Engineer: How does a nanobody hold a site where exposed methionine and aromatic side chains sit among polar groups, spread over helices and a loop? The target is the excreted virulence factor EspC from Micromonospora, possibly just one domain of it.

Target sequence: MPPLSLQPLPRPGCREALAVIDRYVRSAGSTELSQQAAAMEAYQGMMRASSAAEGAVKTVTVDLSRDFQNMGFILSGMVFGDYAEAQAKTSRDAQTLRDVCASHDN

Starting nanobody: QVQLVESGGGLVQAGGSLRLSCAASGSVSSIAAMGWYRQAPGKERELVAAIIIDNGRTYYADSVKGRFTISRDNAKNTVYLQMNSLKPEDTAVYYCAALMMDTFLIYWGQGTQVTVSS

Co-folded model of the target and the binder:
Amino acid sequence: MPPLSLQPLPRPGCREALAVIDRYVRSAGSTELSQQAAAMEAYQGMMRASSAAEGAVKTVTVDLSRDFQNMGFILSGMVFGDYAEAQAKTSRDAQTLRDVCASHDN
Amino acid sequence: QVQLVESGGGLVQAGGSLRLSCAASGSVSSIAAMGWYRQAPGKERELVAAIIIDNGRTYYADSVKGRFTISRDNAKNTVYLQMNSLKPEDTAVYYCAALMMDTFLIYWGQGTQVTVSS
């Protein structure tokens, strides 16, 4: 087990939120059904991560939870929107999460 | 676990009006959107109108724009479909639908018949 003094402790919520993104990317696939399921799981996971998060991490994890929810709503067929733009926003917010979680600023 | 109860269907002459109601009960705080679908004999069920609970944004199918209006009574967890200038092609069973915010599943009512005679 590596010594804790070699690295700063992760910001609250970051480990869980980054894991949600990784799982989403691996599971979304190319079909509407797999994308719908992946979006639902990512929404729920990001809600859990946001409950543990603080500061900038909480802000971006809340944004991501809404991004995944919007993607899922559009895929449901009952909410209309530009799915490609919804995906692009999610990708930008995922990059913000990576940046925020790599930073030691509050 | 949401239950949806429709009312207000019936027989009406072309050019007339009807108002459909849908009362939601159960886990109503988990509803993200409500709306109306319709299904005519031999056709697929189609979305007619929807309203987003959080912000009140609405959607209408092109075939009903300007004639139908969806609205919501927040206090009663009820949505309405005001149908004006009805045409025989509006004849269908109308189903209330609720989109759940956490599972993205759609729950359905049992449907109400709307018949528009010429």

Analyst: It has to cover the greasy surface without stranding polar groups away from water. All structures and outcomes here are computed by a model, not measured. Numbering runs sequentially along each chain, with no antibody scheme. Swaps are always in the binder, and each variant is compared with the incumbent, the best design so far.

Engineer: What about Tyr59 to Phe, Ala97 to Pro and Ile106 to Pro together? Tyr59 in CDR2 rests on the target's Phe80, and the other two, in CDR3, on its Met78.

Analyst: The variant ranks far worse, and the model cannot place it reliably. Two prolines may strain the ends of CDR3, but no single swap can be blamed.

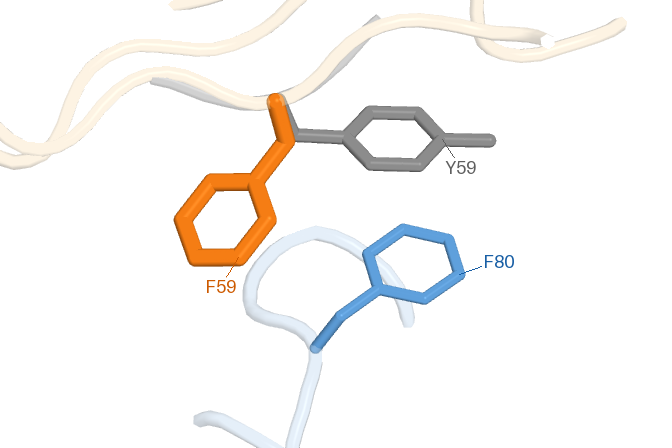
Tyr59 to Phe near Phe80, overlaid on the earlier pose, with the old side chain gray, the new one orange and target residues blue. The close-ups each come from a single predicted structure, whose polar contacts are dashed; the discussion ignores those that don't recur across predictions.

Engineer: Suppose we change only Ala33 to Val. That CDR1 alanine just grazes the target's Met78.

Analyst: Predicted affinity falls. Valine reaches the target's Phe73 and Met78, and binder Tyr37 gains a hydrogen bond to the target's Gly77 backbone. However, binder Met101 loses its backbone bond to target Gln69, and binder Phe104 leaves target Ala39 and Tyr43. The local gain seems to come at CDR3's expense.

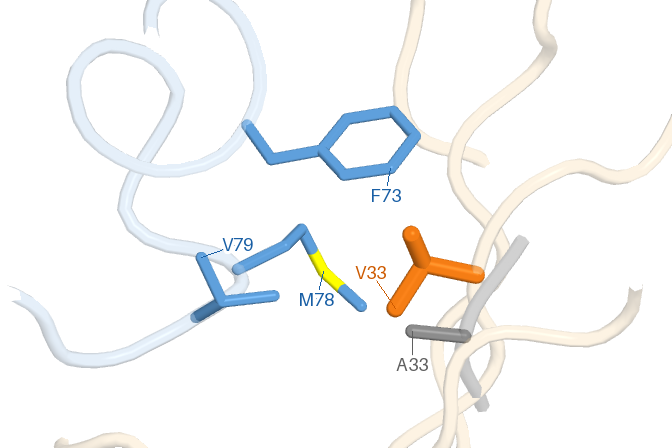
Ala33 to Val beside the target's Phe73, Met78 and Val79.

Engineer: And Ala33 to Val with Ala97 to Pro and Phe104 to His? Both alanines lie by the target's Met78, while Phe104 in CDR3 spreads over its helices, including Gln36, Met40, Tyr43 and Phe73.

Analyst: The modelled interface improves, and this becomes the incumbent. The pose shifts: His104 makes a backbone hydrogen bond to the target's Gln36 and lies against its Ala37, Met40 and Glu41. Val33 meets target Phe73 and Met78, Pro97 keeps the Met78 contact, and the Tyr37 bond appears again, though binder Met101 and Asp102 lose backbone bonds. Histidine plausibly suits this partly polar patch, but the credit belongs to the combination.

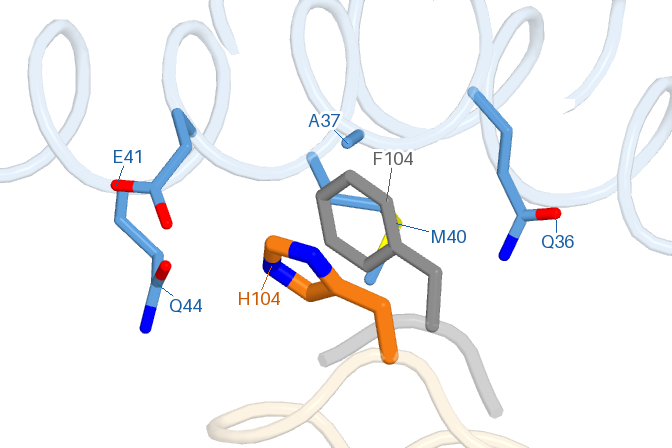
Phe104 to His by target Gln36, Ala37, Met40, Glu41 and Gln44, with the old binder overlaid on the new pose.

Engineer: In that pose, Asp54 in CDR2 hydrogen-bonds to the target's Tyr43 and Gln69. What does Asp54 to Leu do?

Analyst: It is expected to hurt. Leucine only brushes Tyr43 and has no polar group to replace those bonds. A new contact between binder Met101 and target Met40 apparently cannot compensate.

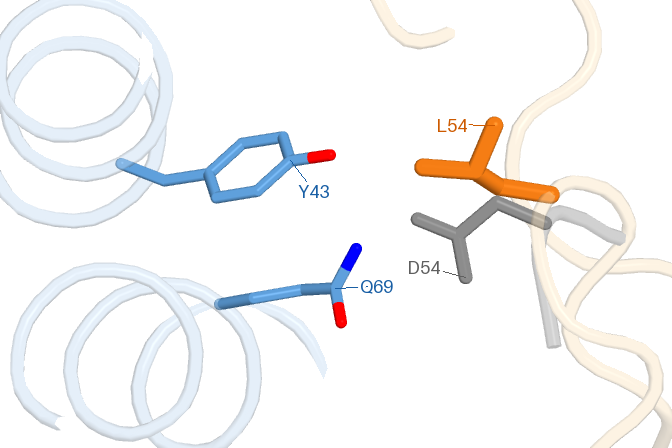
Asp54 to Leu near the target's Tyr43 and Gln69.

Engineer: Take Ile52 to Gln, Leu99 to Val and Ile106 to His. Ile52 in CDR2 touches the target's Phe73, Leu99 in CDR3 covers its Phe73, Ser76 and Met78, and Ile106 meets those last two.

Analyst: Predicted affinity falls sharply, with no trustworthy pose. Making two hydrophobic contacts polar and shortening another probably strips the cover from Phe73 and Met78, although the effects cannot be separated.

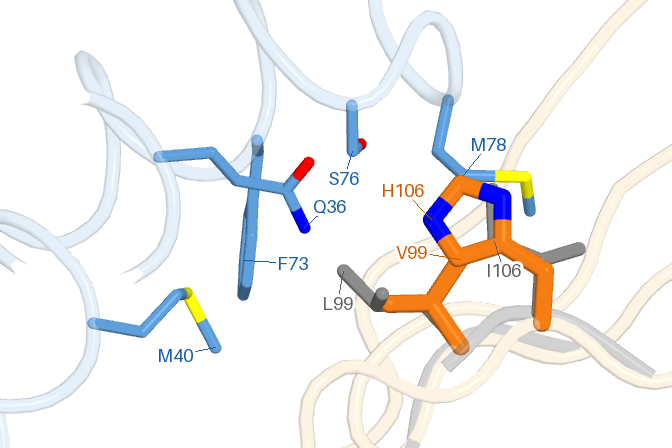
Leu99 to Val and Ile106 to His, overlaid on the earlier pose near target Gln36, Met40, Phe73, Ser76 and Met78.

Engineer: Val33 sits against the target's Phe73 and Met78. How does Val33 to Tyr fare?

Analyst: Far worse in the ranking, and its placement is uncertain. The likely trouble is size, since a space that accommodates valine may have no room for a phenol ring.

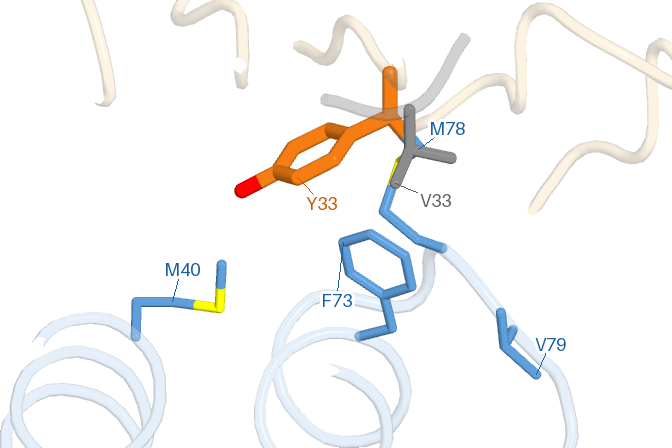
Val33 to Tyr among the target's Met40, Phe73, Met78 and Val79.

Engineer: What about Ile52 to Tyr, where the isoleucine leans on the target's Phe73?

Analyst: The modelled interface deteriorates badly, leaving no dependable pose. Aromatic rings can stack, but only with the right space and angle, which this position may not offer.

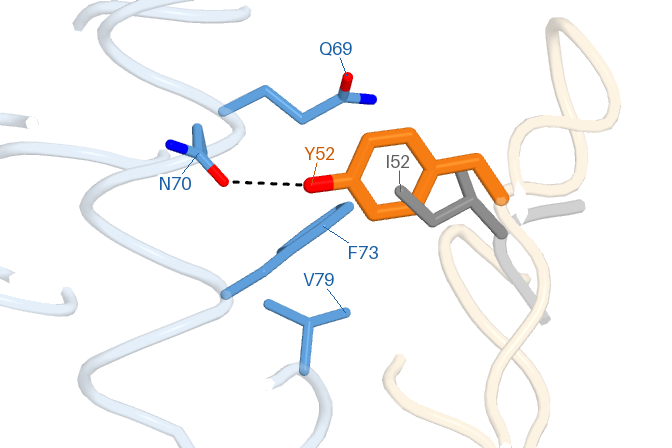
Ile52 to Tyr near the target's Gln69, Asn70, Phe73 and Val79.

Engineer: Consider Ala50 to Ser, Tyr59 to Trp and Pro97 to His. Ala50 in CDR2 skims the target's Met78 and Val79, Tyr59 lies on its Val79 and Phe80, and Pro97 on its Met78.

Analyst: Together they are expected to hurt a great deal, and no convincing complex emerges. All three add bulk around the same target loop, so crowding is plausible, but the responsible swap is unclear.

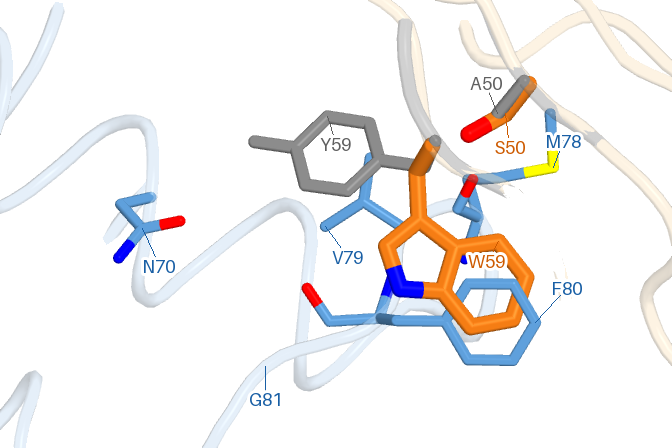
Tyr59 to Trp and Ala50 to Ser, overlaid on the earlier pose by target Asn70, Met78, Val79, Phe80 and Gly81.

Engineer: And Ala50 to Ser alone, from that same faint contact with Met78 and Val79?

Analyst: Predicted affinity rises, so Ser50 joins the incumbent. Serine hydrogen-bonds to the backbone of the target's Met78. Even a hydrophobic loop has polar backbone groups, and a small hydroxyl seems able to reach one. This suggests that the previous variant's trouble involved Trp59, His97 or both.

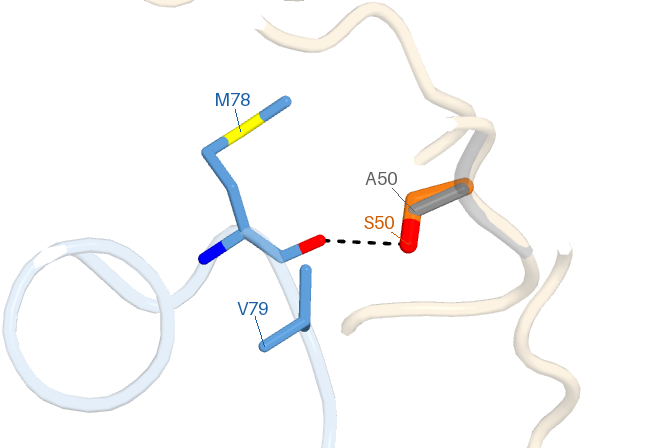
Ala50 to Ser beside the target's Met78 and Val79.

Engineer: What happens with Ile52 to Met, at the contact with the target's Phe73?

Analyst: That ranks worse. Methionine still touches Phe73, so the contacts do not explain the drop. Given the tyrosine result too, isoleucine's compact, branched shape may matter more than hydrophobicity alone.

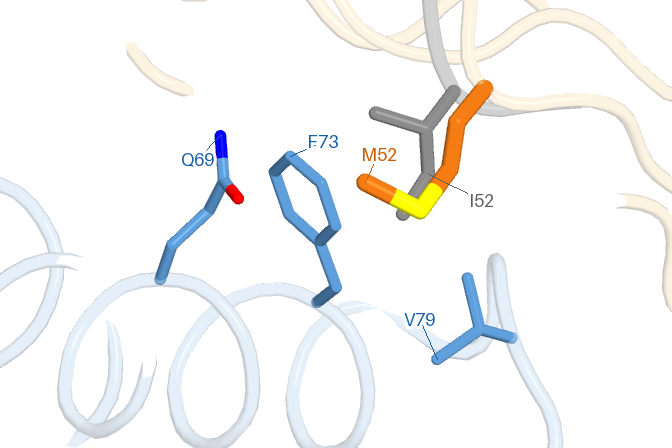
Ile52 to Met near the target's Gln69, Phe73 and Val79.

Engineer: Ile106 contacts the target's Ser76 and Met78. How about Ile106 to Val?

Analyst: The swap is expected to help, and it is carried forward. Valine keeps Met78 and gives up Ser76, while binder His104 gains a hydrogen bond to the target's Gln44. Trimming one carbon may let CDR3 settle more comfortably against the helix.

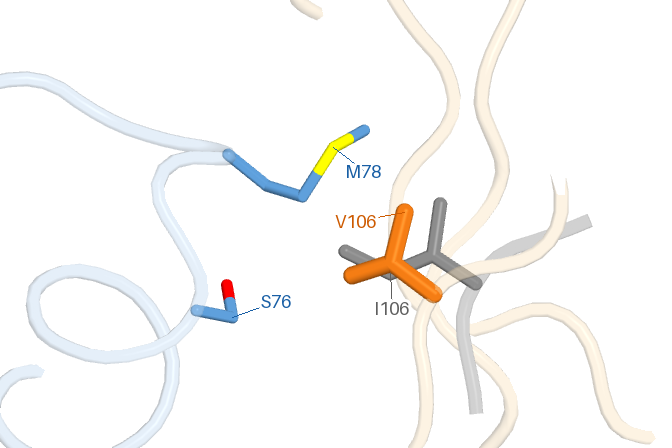
Ile106 to Val beside the target's Ser76 and Met78.

Engineer: Now Gly35 to Asn, Tyr59 to Arg and Leu105 to Met. Gly35 in CDR1 hardly reaches the target's Met78, Tyr59 covers its Val79 and Phe80, and Leu105 in CDR3 lightly touches its Leu33 and Gln36.

Analyst: The modelled interface deteriorates severely, and the pose is unresolved. Asparagine could crowd Met78, and arginine brings charge to a greasy patch, but neither is tested alone.

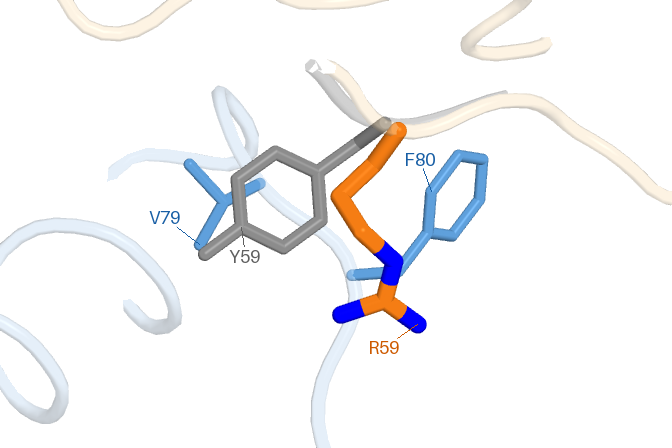
Tyr59 to Arg, overlaid on the earlier pose by the target's Val79 and Phe80.

Engineer: What of Ser50 to Phe, His104 to Leu and Val106 to Tyr? Ser50 bonds to the target's Met78 backbone, His104 to its Gln36 and Gln44, and Val106 touches its Met78.

Analyst: Predicted affinity drops steeply, with no credible docking arrangement. The swaps remove side-chain hydrogen bonding and put large rings beside Met78. Either could be costly, and their shares are unknown.

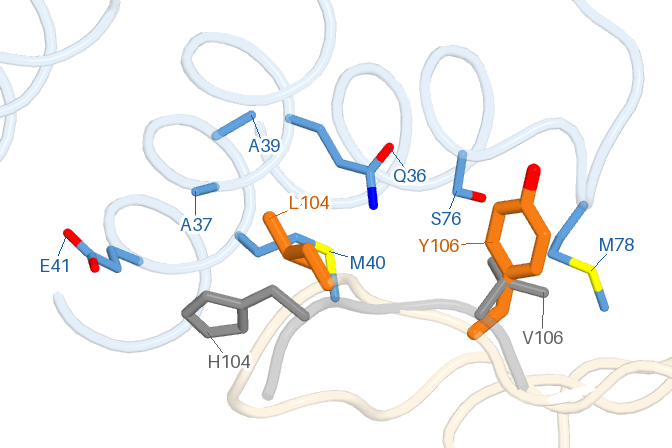
His104 to Leu and Val106 to Tyr, overlaid on the earlier pose near target Gln36, Ala37, Met40, Glu41, Ser76 and Met78.

Engineer: Take Val33 to Ile, at the spot against the target's Phe73 and Met78.

Analyst: It ranks worse. Isoleucine keeps both partners, so the contacts give no clear cause. Alongside tyrosine, it suggests that valine is about as large as this position comfortably takes.

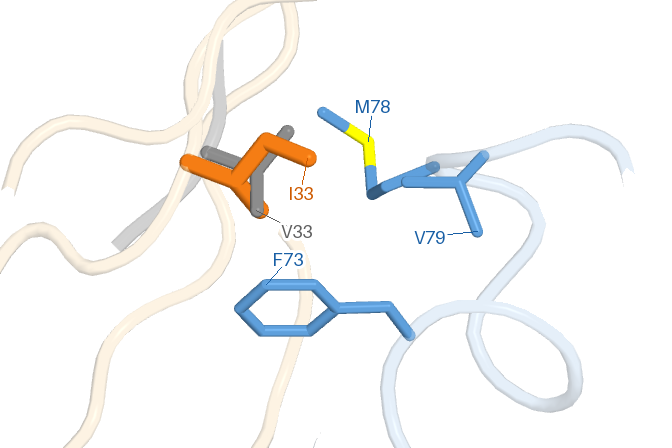
Val33 to Ile beside the target's Phe73, Met78 and Val79.

Engineer: In the current incumbent, Asp54 only grazes the target's Tyr43. What does Asp54 to Gly do?

Analyst: Predicted affinity falls. Glycine makes no consistent target contact, and binder His104 loses its bond to target Gln44. Since leucine also ranks below it, aspartate may help steady CDR2 or the pose even when its direct contact is faint.

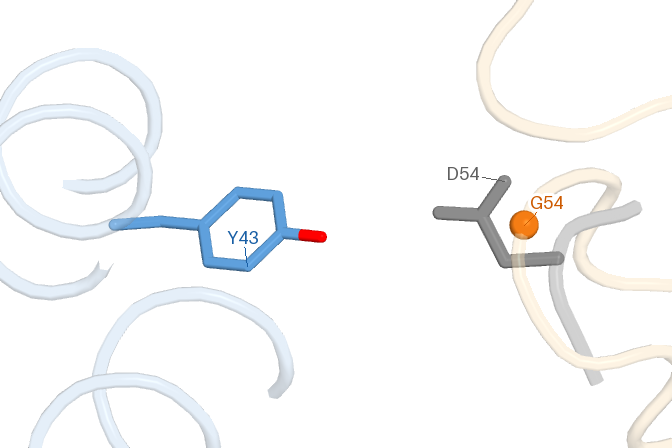
Asp54 to Gly near the target's Tyr43.

Engineer: Leu99 now rests on the target's Met40, Phe73 and Ser76. And Leu99 to Met?

Analyst: The modelled interface deteriorates. Methionine keeps those partners and also reaches the target's Gln36, so wider contact does not guarantee a better ranking. Its flexibility may cost more than the extra reach returns.

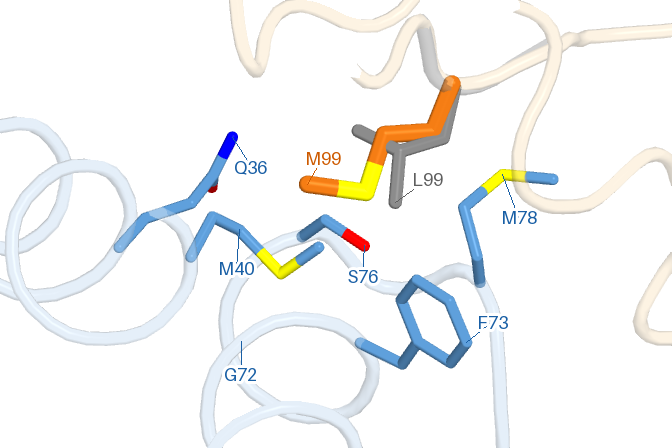
Leu99 to Met among the target's Gln36, Met40, Gly72, Phe73, Ser76 and Met78.

Engineer: Which design comes out best overall?

Analyst: The one carrying Ala33 to Val, Ala50 to Ser, Ala97 to Pro, Phe104 to His and Ile106 to Val. It ranks far better than the start, with a confidently predicted interface.

Final nanobody: QVQLVESGGGLVQAGGSLRLSCAASGSVSSIAVMGWYRQAPGKERELVASIIIDNGRTYYADSVKGRFTISRDNAKNTVYLQMNSLKPEDTAVYYCPALMMDTHLVYWGQGTQVTVSS

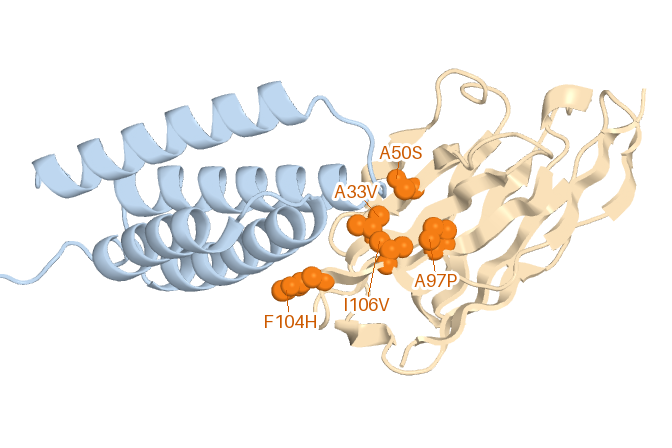
The whole final complex, with the target pale blue, the binder pale orange and side chains that differ from the start as orange spheres.

Engineer: So what does this target want from a binder?

Analyst: The predictions favor compact hydrophobic side chains around the target's Phe73 and Met78: binder Val33, Ile52, Pro97, Leu99 and Val106. Val33 and Pro97 are supported only in combination with His104. The target's Val79 and Phe80 are covered by binder Leu47 and Tyr59, though Tyr59 is never varied alone.

They also favor well-placed polar groups. Binder Tyr37 and Ser50 bond to the target's loop backbone at Gly77 and Met78, and binder His104 links the target's Gln36 and Gln44, with binder Met101 lying on target Met40 and Tyr43. Binder Asp54 is worth keeping.

They disfavor anything larger than valine at binder position 33, tyrosine or methionine at 52, methionine at 99, and leucine or glycine at 54. Above all, the predictions argue against piling bulk around the target's Phe73 and Met78.